# Side-chain swaps in a minibinder against a DUF4440 protein

The site on this target, a DUF4440 domain-containing protein from the Terrabacteria group, posed a problem of mixed chemistry. Its helices and loops presented hydrophobic side chains among charged ones, many of them acidic. A binder had to cover the nonpolar surface while leaving nearby charges either a partner or access to water.

Target sequence: MNNSVEEVREVLERYIKGTYTADIPMLESVFHIEARMTGYLGDQLLIGTPAPFIEDMGSQASMKEQGIPYQAEVRDVEVNGSVAKATVHETGFRGSAELVDHFHLLCENGEWKIISKTFTTIG

Starting sequence of the 86-residue minibinder: GRLKVLEEYDFRFEVDGIVVSVGNGYISIRKKDKISNVKATQEGEDEISLDVYTKIPISEETAEKIARELSERTGLKVRIRVHLLR

Modelled complex:
Amino acid sequence: MNNSVEEVREVLERYIKGTYTADIPMLESVFHIEARMTGYLGDQLLIGTPAPFIEDMGSQASMKEQGIPYQAEVRDVEVNGSVAKATVHETGFRGSAELVDHFHLLCENGEWKIISKTFTTIG
Amino acid sequence: GRLKVLEEYDFRFEVDGIVVSVGNGYISIRKKDKISNVKATQEGEDEISLDVYTKIPISEETAEKIARELSERTGLKVRIRVHLLR
Repeated sequence: MNNSVEEVREVLERYIKGTYTADIPMLESVFHIEARMTGYLGDQLLIGTPAPFIEDMGSQASMKEQGIPYQAEVRDVEVNGSVAKATVHETGFRGSAELVDHFHLLCENGEWKIISKTFTTIG
Repeated sequence: GRLKVLEEYDFRFEVDGIVVSVGNGYISIRKKDKISNVKATQEGEDEISLDVYTKIPISEETAEKIARELSERTGLKVRIRVHLLR
């Protein structure tokens, strides 16, 4: 097991924790400046940057403060040199949504950051 | 990244439409649909420097206001260097 896999996993765990606790600076720290988020929340197609997601998470009480049983799991981490992919499976997002997130990451100047999140609602 | 000296702070403020947030050792600098990558370095016991990589056009005056507000709230000497990306 190499340090790069663990570094990528740490970035995704930080994404998960920042989402659960609505920790805005923590969430911002995981994304590359050029990152894009594209996907389906329910039937709604969302295309953009991480900023609206981050702002939305901070606009109300966090899932942790509300006692929502949100859970998420990092899966299928694959690292090839300075690029990576992984999947995060989320349940209970804002109480009810089940999501699958496909992440791509890159390492730049020794730091792993998310460059792309493509996601969909599956439940 | 994360700095231990910043872990005790949890606050936000806005300067010239730019929202600055500090929490759990991290600093966030955002405007509208744009984020920044902030590299925070501890330069001394009570001094930090911030290298802000961003597409947000932050003027020298605005950067100085941000640094001053951060200093007032943390008691640290704060320097900011903005690296504007195209």

All structures and binding effects here were computed rather than measured, so each is a prediction. Each candidate was made from, and compared with, the best design up to that point, called the template.

## Tyr26 to Trp and Asn37 to Trp

Introducing Tyr26 to Trp and Asn37 to Trp into the binder sharply lowered its predicted affinity. In the template, Tyr26 on strand 3 lay against target Arg14, Pro25, Met26 and Ser29. Asn37 on strand 4 hydrogen-bonded to the backbone of target Phe31 and touched target Ile33. The candidate could not be placed reliably on the target. The bulky indole rings may have fitted poorly, but neither swap was tested alone.

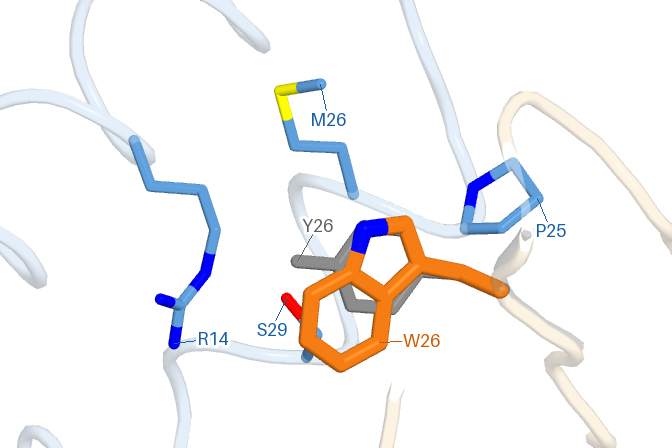
Binder Tyr26 to Trp, with the old side chain in gray, the new one in orange, and target Arg14, Pro25, Met26 and Ser29 in blue. These views use one predicted model apiece and draw its polar contacts as dashes; the text counts only contacts that most of the models share.

## Asn24 to Leu and Asp33 to Gly

After Asn24 to Leu and Asp33 to Gly, the binder showed a loss in predicted affinity. Both residues sat in loops, where Asn24 had hydrogen-bonded to target Asp23 and Asp33 had made a backbone hydrogen bond with target Thr49. No dependable model of the new complex emerged. A leucine side chain cannot hydrogen-bond and glycine loosens a loop, so either swap could have contributed.

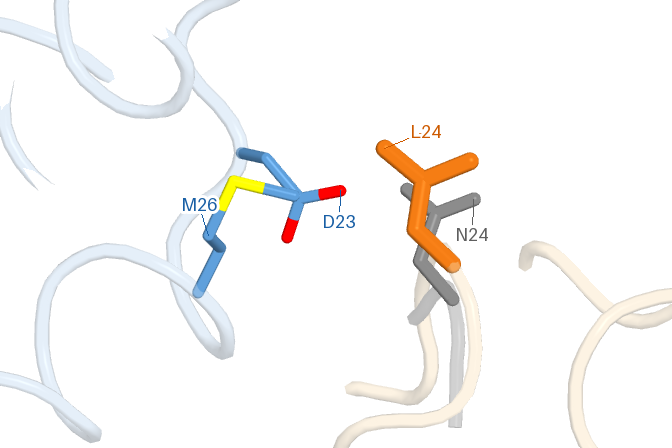
Binder Asn24 to Leu beside target Asp23 and Met26.

## Arg30 to Lys

The Arg30 to Lys swap seemed to hurt modelled binding badly. Arg30, on binder strand 3, had rested against target Glu28, and with lysine the binder's position became uncertain. Since the positive charge was retained, the result suggested a need for arginine's longer reach or its flat guanidinium group, which can donate hydrogen bonds in several directions.

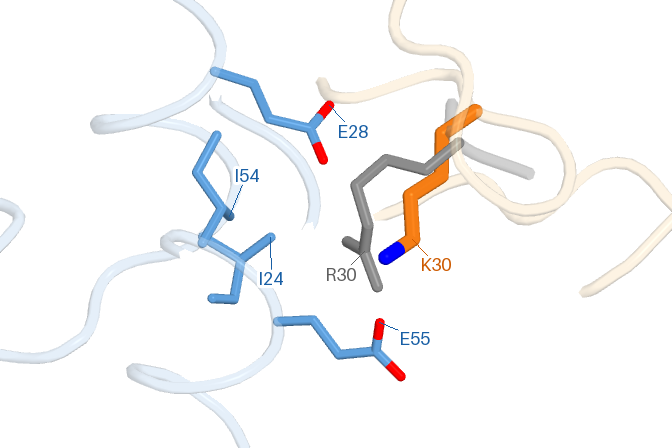
Binder Arg30 to Lys with target Ile24, Glu28, Ile54 and Glu55.

## Val19 to Glu, Asn24 to Asp and Tyr53 to Arg

Predicted binding with Val19 to Glu, Asn24 to Asp and Tyr53 to Arg improved. Binder position 19, on strand 2, had no lasting contact with the target before or after. Asp24 gave up the hydrogen bond to target Asp23, sat close to that like charge, and leaned on target Met26. On strand 5, Tyr53 had grazed target Ile33, while Arg53 grazed target Asn109 as well. Binder Ile35 lost its contact with target Ala51.

These contacts did not explain the gain, and no single swap could be credited. All three were carried into the new template.

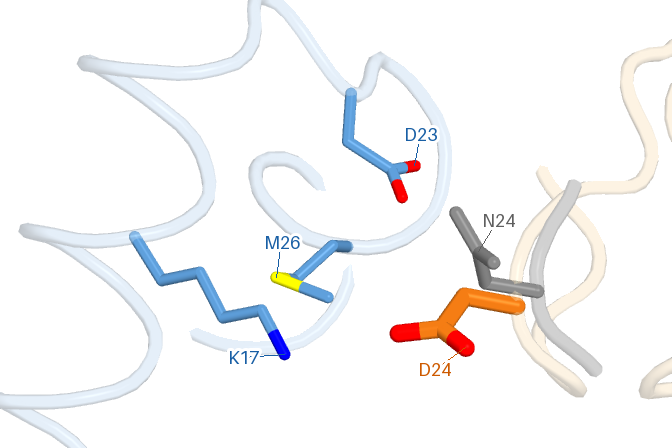
Binder Asn24 to Asp near target Lys17, Asp23 and Met26.

## Asp33 to Phe

The computed verdict on Asp33 to Phe was reduced binding. This binder loop residue traded its backbone hydrogen bond with target Thr49 for packing against target Pro52. Elsewhere, binder Tyr26 gained a hydrogen bond to target Arg14, and binder Ile35 again met target Ala51. The added contacts apparently did not make up for losing aspartate, which may have held the loop in a more suitable shape.

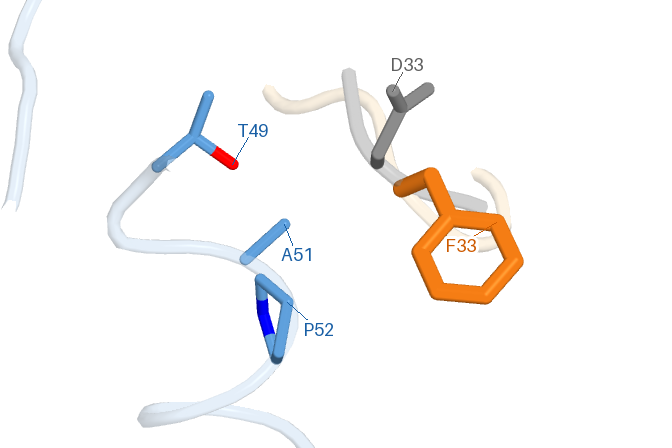
Binder Asp33 to Phe with target Thr49, Ala51 and Pro52.

## Asn37 to Arg

Introducing Asn37 to Arg greatly lowered the binder's predicted affinity. In the template, Asn37 hydrogen-bonded to the backbone of target Phe31 and lay against target Lys113. The candidate had no trustworthy bound arrangement. A short amide probably suited the distance to that backbone, whereas arginine added length and a positive charge near the target's lysine. The earlier loss involving tryptophan here was also consistent with limited room.

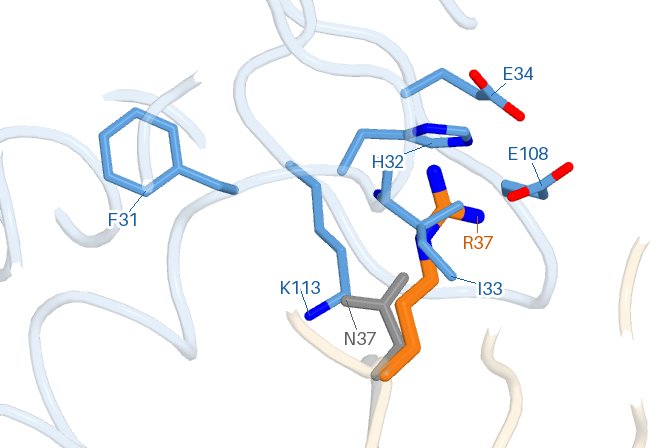
Binder Asn37 to Arg, laid onto the template's pose, with target Phe31, Ile33, Glu34, Glu108 and Lys113.

## Ser21 to Tyr and Lys55 to Arg

After Ser21 to Tyr and Lys55 to Arg, the binder's expected affinity fell below the template's. On strand 2, Ser21 had touched target Pro25, and Tyr21 touched target Ile24 instead. In its loop, Arg55 kept the salt bridge that lysine had made with target Glu34. Binder Ser28 and Arg30 no longer packed against target Glu28, nor binder Asn37 against target Lys113. That wider loosening may have caused the loss, though it could not be assigned to one swap.

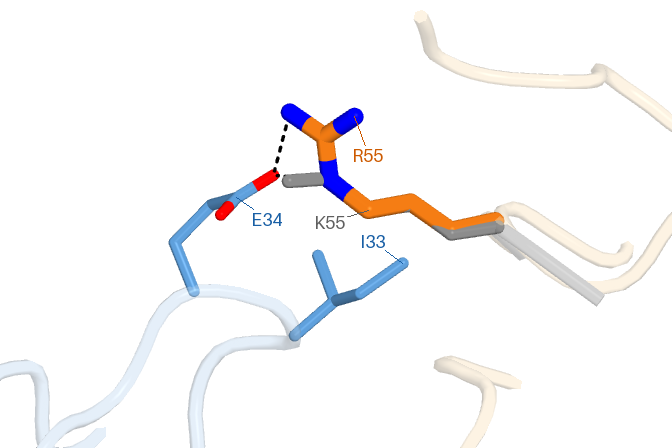
Binder Lys55 to Arg beside target Ile33 and Glu34.

## Tyr26 to Gln and Thr54 to Met

Combining Tyr26 to Gln with Thr54 to Met appeared to do severe harm to predicted binding. Binder Tyr26 had covered target Arg14, Pro25, Met26 and Ser29, while Thr54 on strand 5 had only brushed target Ile33. The new complex was too uncertain for its contacts to be read. Losing the broad aromatic face seemed the likelier cause, but the methionine could not be excluded.

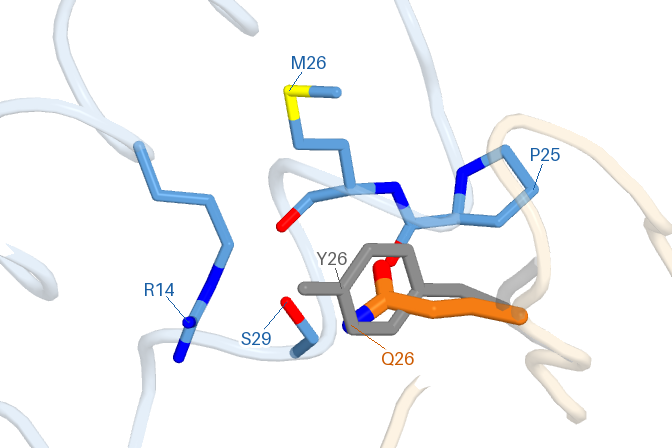
Binder Tyr26 to Gln, overlaid on the template's pose, with target Arg14, Pro25, Met26 and Ser29.

## Ser36 to Arg

The modelled verdict on Ser36 to Arg was greatly reduced binding. This binder loop serine had made only glancing contact with target Glu28 and Ile33, yet the candidate found no convincing position on the target. Ser36 lay between binder Ile35 and Asn37, both interface residues, so a large side chain may have disturbed their fit.

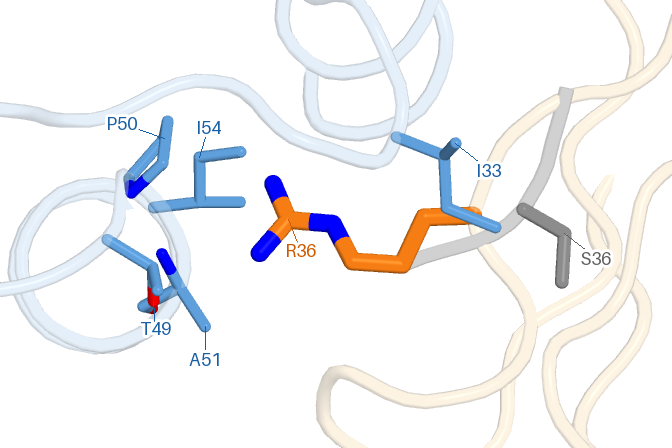
Binder Ser36 to Arg with target Ile33, Thr49, Pro50, Ala51 and Ile54.

## Ser21 to Tyr and Ser28 to Ala

With Ser21 to Tyr and Ser28 to Ala, computed binding improved. Binder Tyr21 lay against both target Ile24 and Pro25, where serine had reached only the proline. On strand 3, Ala28 kept serine's packing against target Pro25 and Glu28 but lost its hydrogen bond to the glutamate. Binder Ile35 regained contact with target Ala51.

A ring and a methyl group plausibly suited this nonpolar stretch of target helix. Tyr21 had also appeared in a candidate predicted to bind less well, so the accompanying swap evidently mattered. Tyr21 and Ala28 entered the template together.

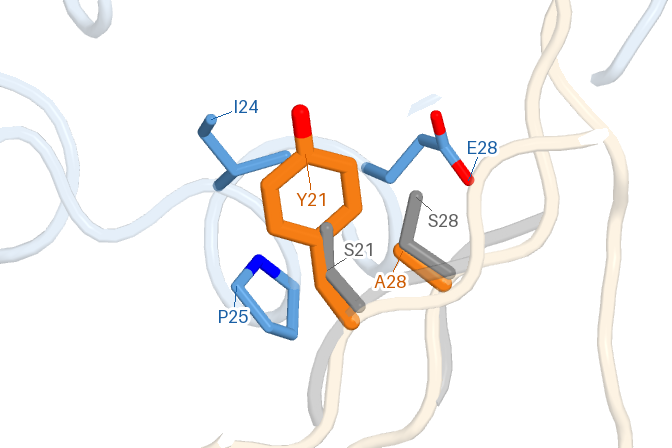
Binder Ser28 to Ala and Ser21 to Tyr with target Ile24, Pro25 and Glu28.

## Tyr26 to Gly, Asp33 to Gln and Ile35 to Val

Introducing Tyr26 to Gly, Asp33 to Gln and Ile35 to Val lowered the binder's expected affinity steeply. In the template, Tyr26 covered its usual patch and hydrogen-bonded to target Arg14. Asp33 lightly touched target Thr49 and Ala51, and Ile35 sat against target Glu28 and Ala51. The candidate's placement was unresolved. Glycine removed the whole ring and may also have weakened the strand, while valine shortened a packing side chain, but the effects could not be separated.

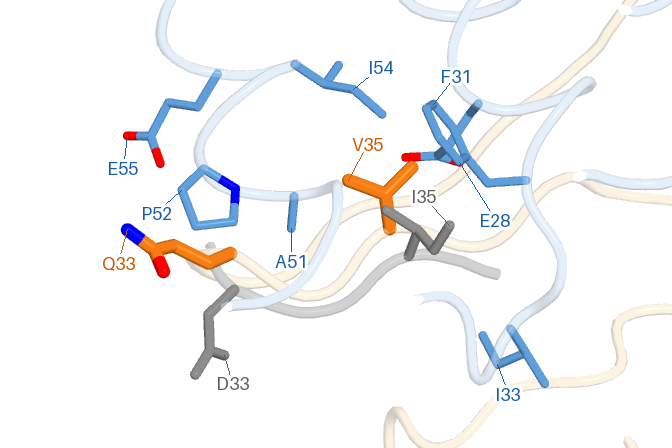
Binder Ile35 to Val and Asp33 to Gln, laid onto the template's pose, with target Glu28, Phe31, Ile33, Ala51 and Pro52.

## Asp24 to Glu

After Asp24 to Glu, the binder showed a large loss in computed affinity. Like aspartate, Glu24 touched target Met26 and sat near the negative charge of target Asp23. It also added a salt bridge to target Lys17, so the contacts did not account for the loss. The longer side chain may have been awkward for this binder loop.

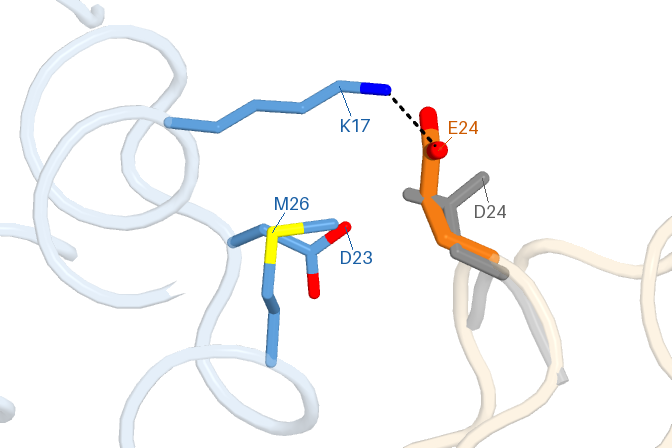
Binder Asp24 to Glu near target Lys17, Asp23 and Met26.

## Lys31 to Val

The Lys31 to Val swap seemed to help predicted binding. Neither side chain at this binder loop position consistently touched the target, but neighbouring Arg30 shifted its packing from target Glu28 to target Glu55. Any benefit was probably indirect, perhaps because the branched valine stiffened the backbone just beyond strand 3. Val31 was carried into the template.

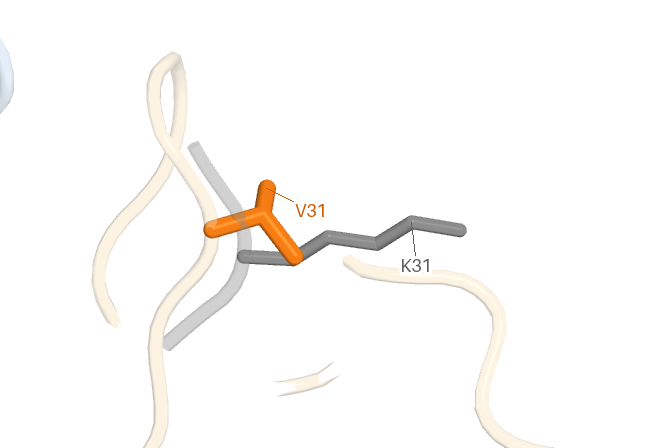
Binder Lys31 to Val, with no target residue close enough to be drawn.

## Lys65 to Arg

Modelled binding with Lys65 to Arg improved. The position lay on the binder's first helix, and neither residue held a contact with the target. The only accompanying change was that binder Arg30 stopped packing against target Glu55, which left the gain unexplained. This candidate became the template.

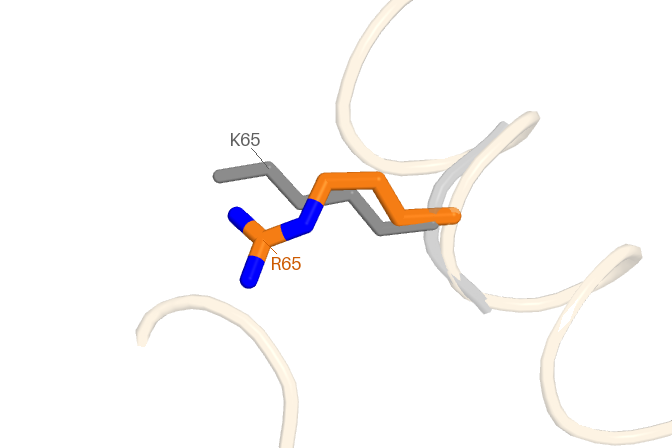
Binder Lys65 to Arg, with no target residue near enough to appear.

## Ser36 to Leu

The predicted verdict on Ser36 to Leu was much weaker binding. Binder Ser36 had again only skimmed target Glu28 and Ile33, and the leucine candidate gave no reliable complex. A charged and a hydrophobic replacement had now fared similarly, which pointed to size or loop geometry as the constraint.

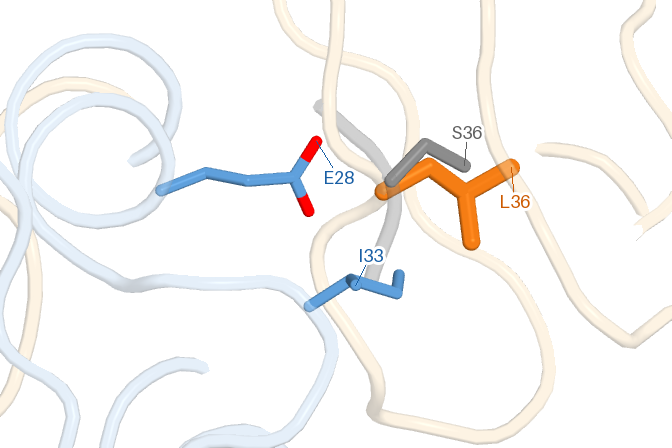
Binder Ser36 to Leu, overlaid on the template's pose, with target Glu28 and Ile33.

## Leu84 to Arg

Introducing Leu84 to Arg kept the binder's predicted affinity about the same. Neither side chain on strand 6 made persistent contact with the target, which probably explained why so large a chemical change was tolerated. The swap was not carried forward.

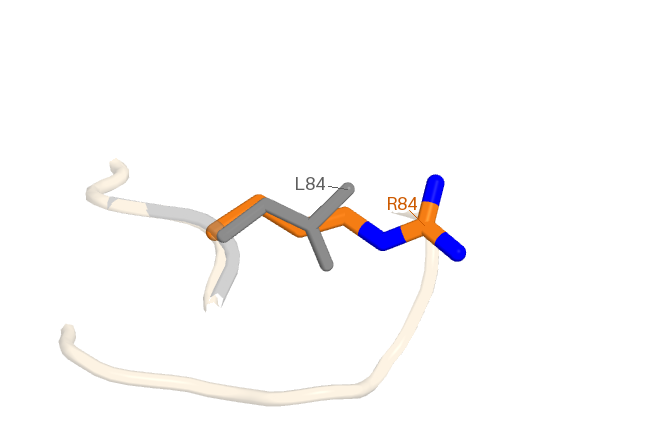
Binder Leu84 to Arg, with no target residue within drawing range.

## The resulting design

The best design overall was the template established by Lys65 to Arg. It also carried Val19 to Glu, Ser21 to Tyr, Asn24 to Asp, Ser28 to Ala, Lys31 to Val and Tyr53 to Arg. It was predicted to bind far better than the starting design, and its interface was modelled with confidence.

Final sequence: GRLKVLEEYDFRFEVDGIEVYVGDGYIAIRVKDKISNVKATQEGEDEISLDVRTKIPISEETAERIARELSERTGLKVRIRVHLLR

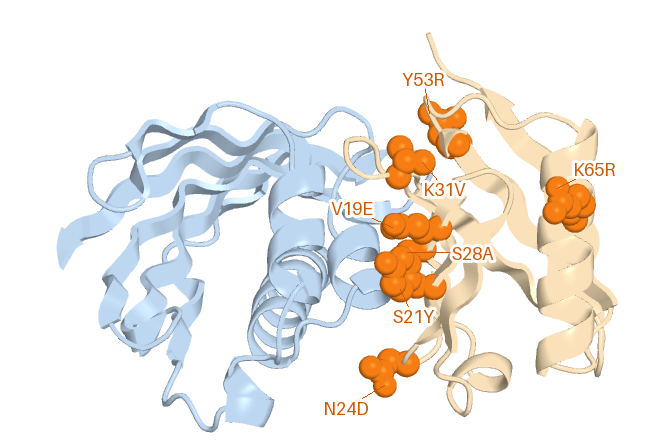
The whole final complex, with the target in pale blue, the binder in pale orange, and side chains that differ from the start as orange spheres.

## What the predictions favored for this target

Over the target's helical patch, the predictions favored aromatic rings beside a small residue. In the final model, binder Tyr21 covered target Ile24 and Pro25, Tyr26 covered target Arg14, Pro25 and Ser29, and Ala28 fitted against target Pro25 and Glu28. Every candidate lacking Tyr26 fared far worse, although each carried other swaps too.

Around target Glu28, they favored arginine at binder position 30. Arg30 ended up forming a salt bridge with that glutamate, hydrogen-bonding to the backbone of target Ala51 and lying against target Ile54. Binder Ile29 added a backbone hydrogen bond to the same glutamate, Ile35 supplied hydrophobic packing there, and Lys32 rested on target Glu55.

Along the adjoining target loop, they favored the short amide of binder Asn37, which bonded to the backbone of target Phe31 and Ile33. Binder Leu85 lay against that isoleucine, while positively charged Arg53 and Lys55 paired with target Glu108 and Glu34, respectively. Binder Val31 and Arg65 were also favored despite lacking direct contacts.

The predictions argued against large side chains at binder positions 36 and 37, lysine at 30, phenylalanine at 33, and glutamate in place of aspartate at 24. At this site, keeping a charge or adding a contact was no assurance of preserving predicted affinity when the side chain's length or shape changed.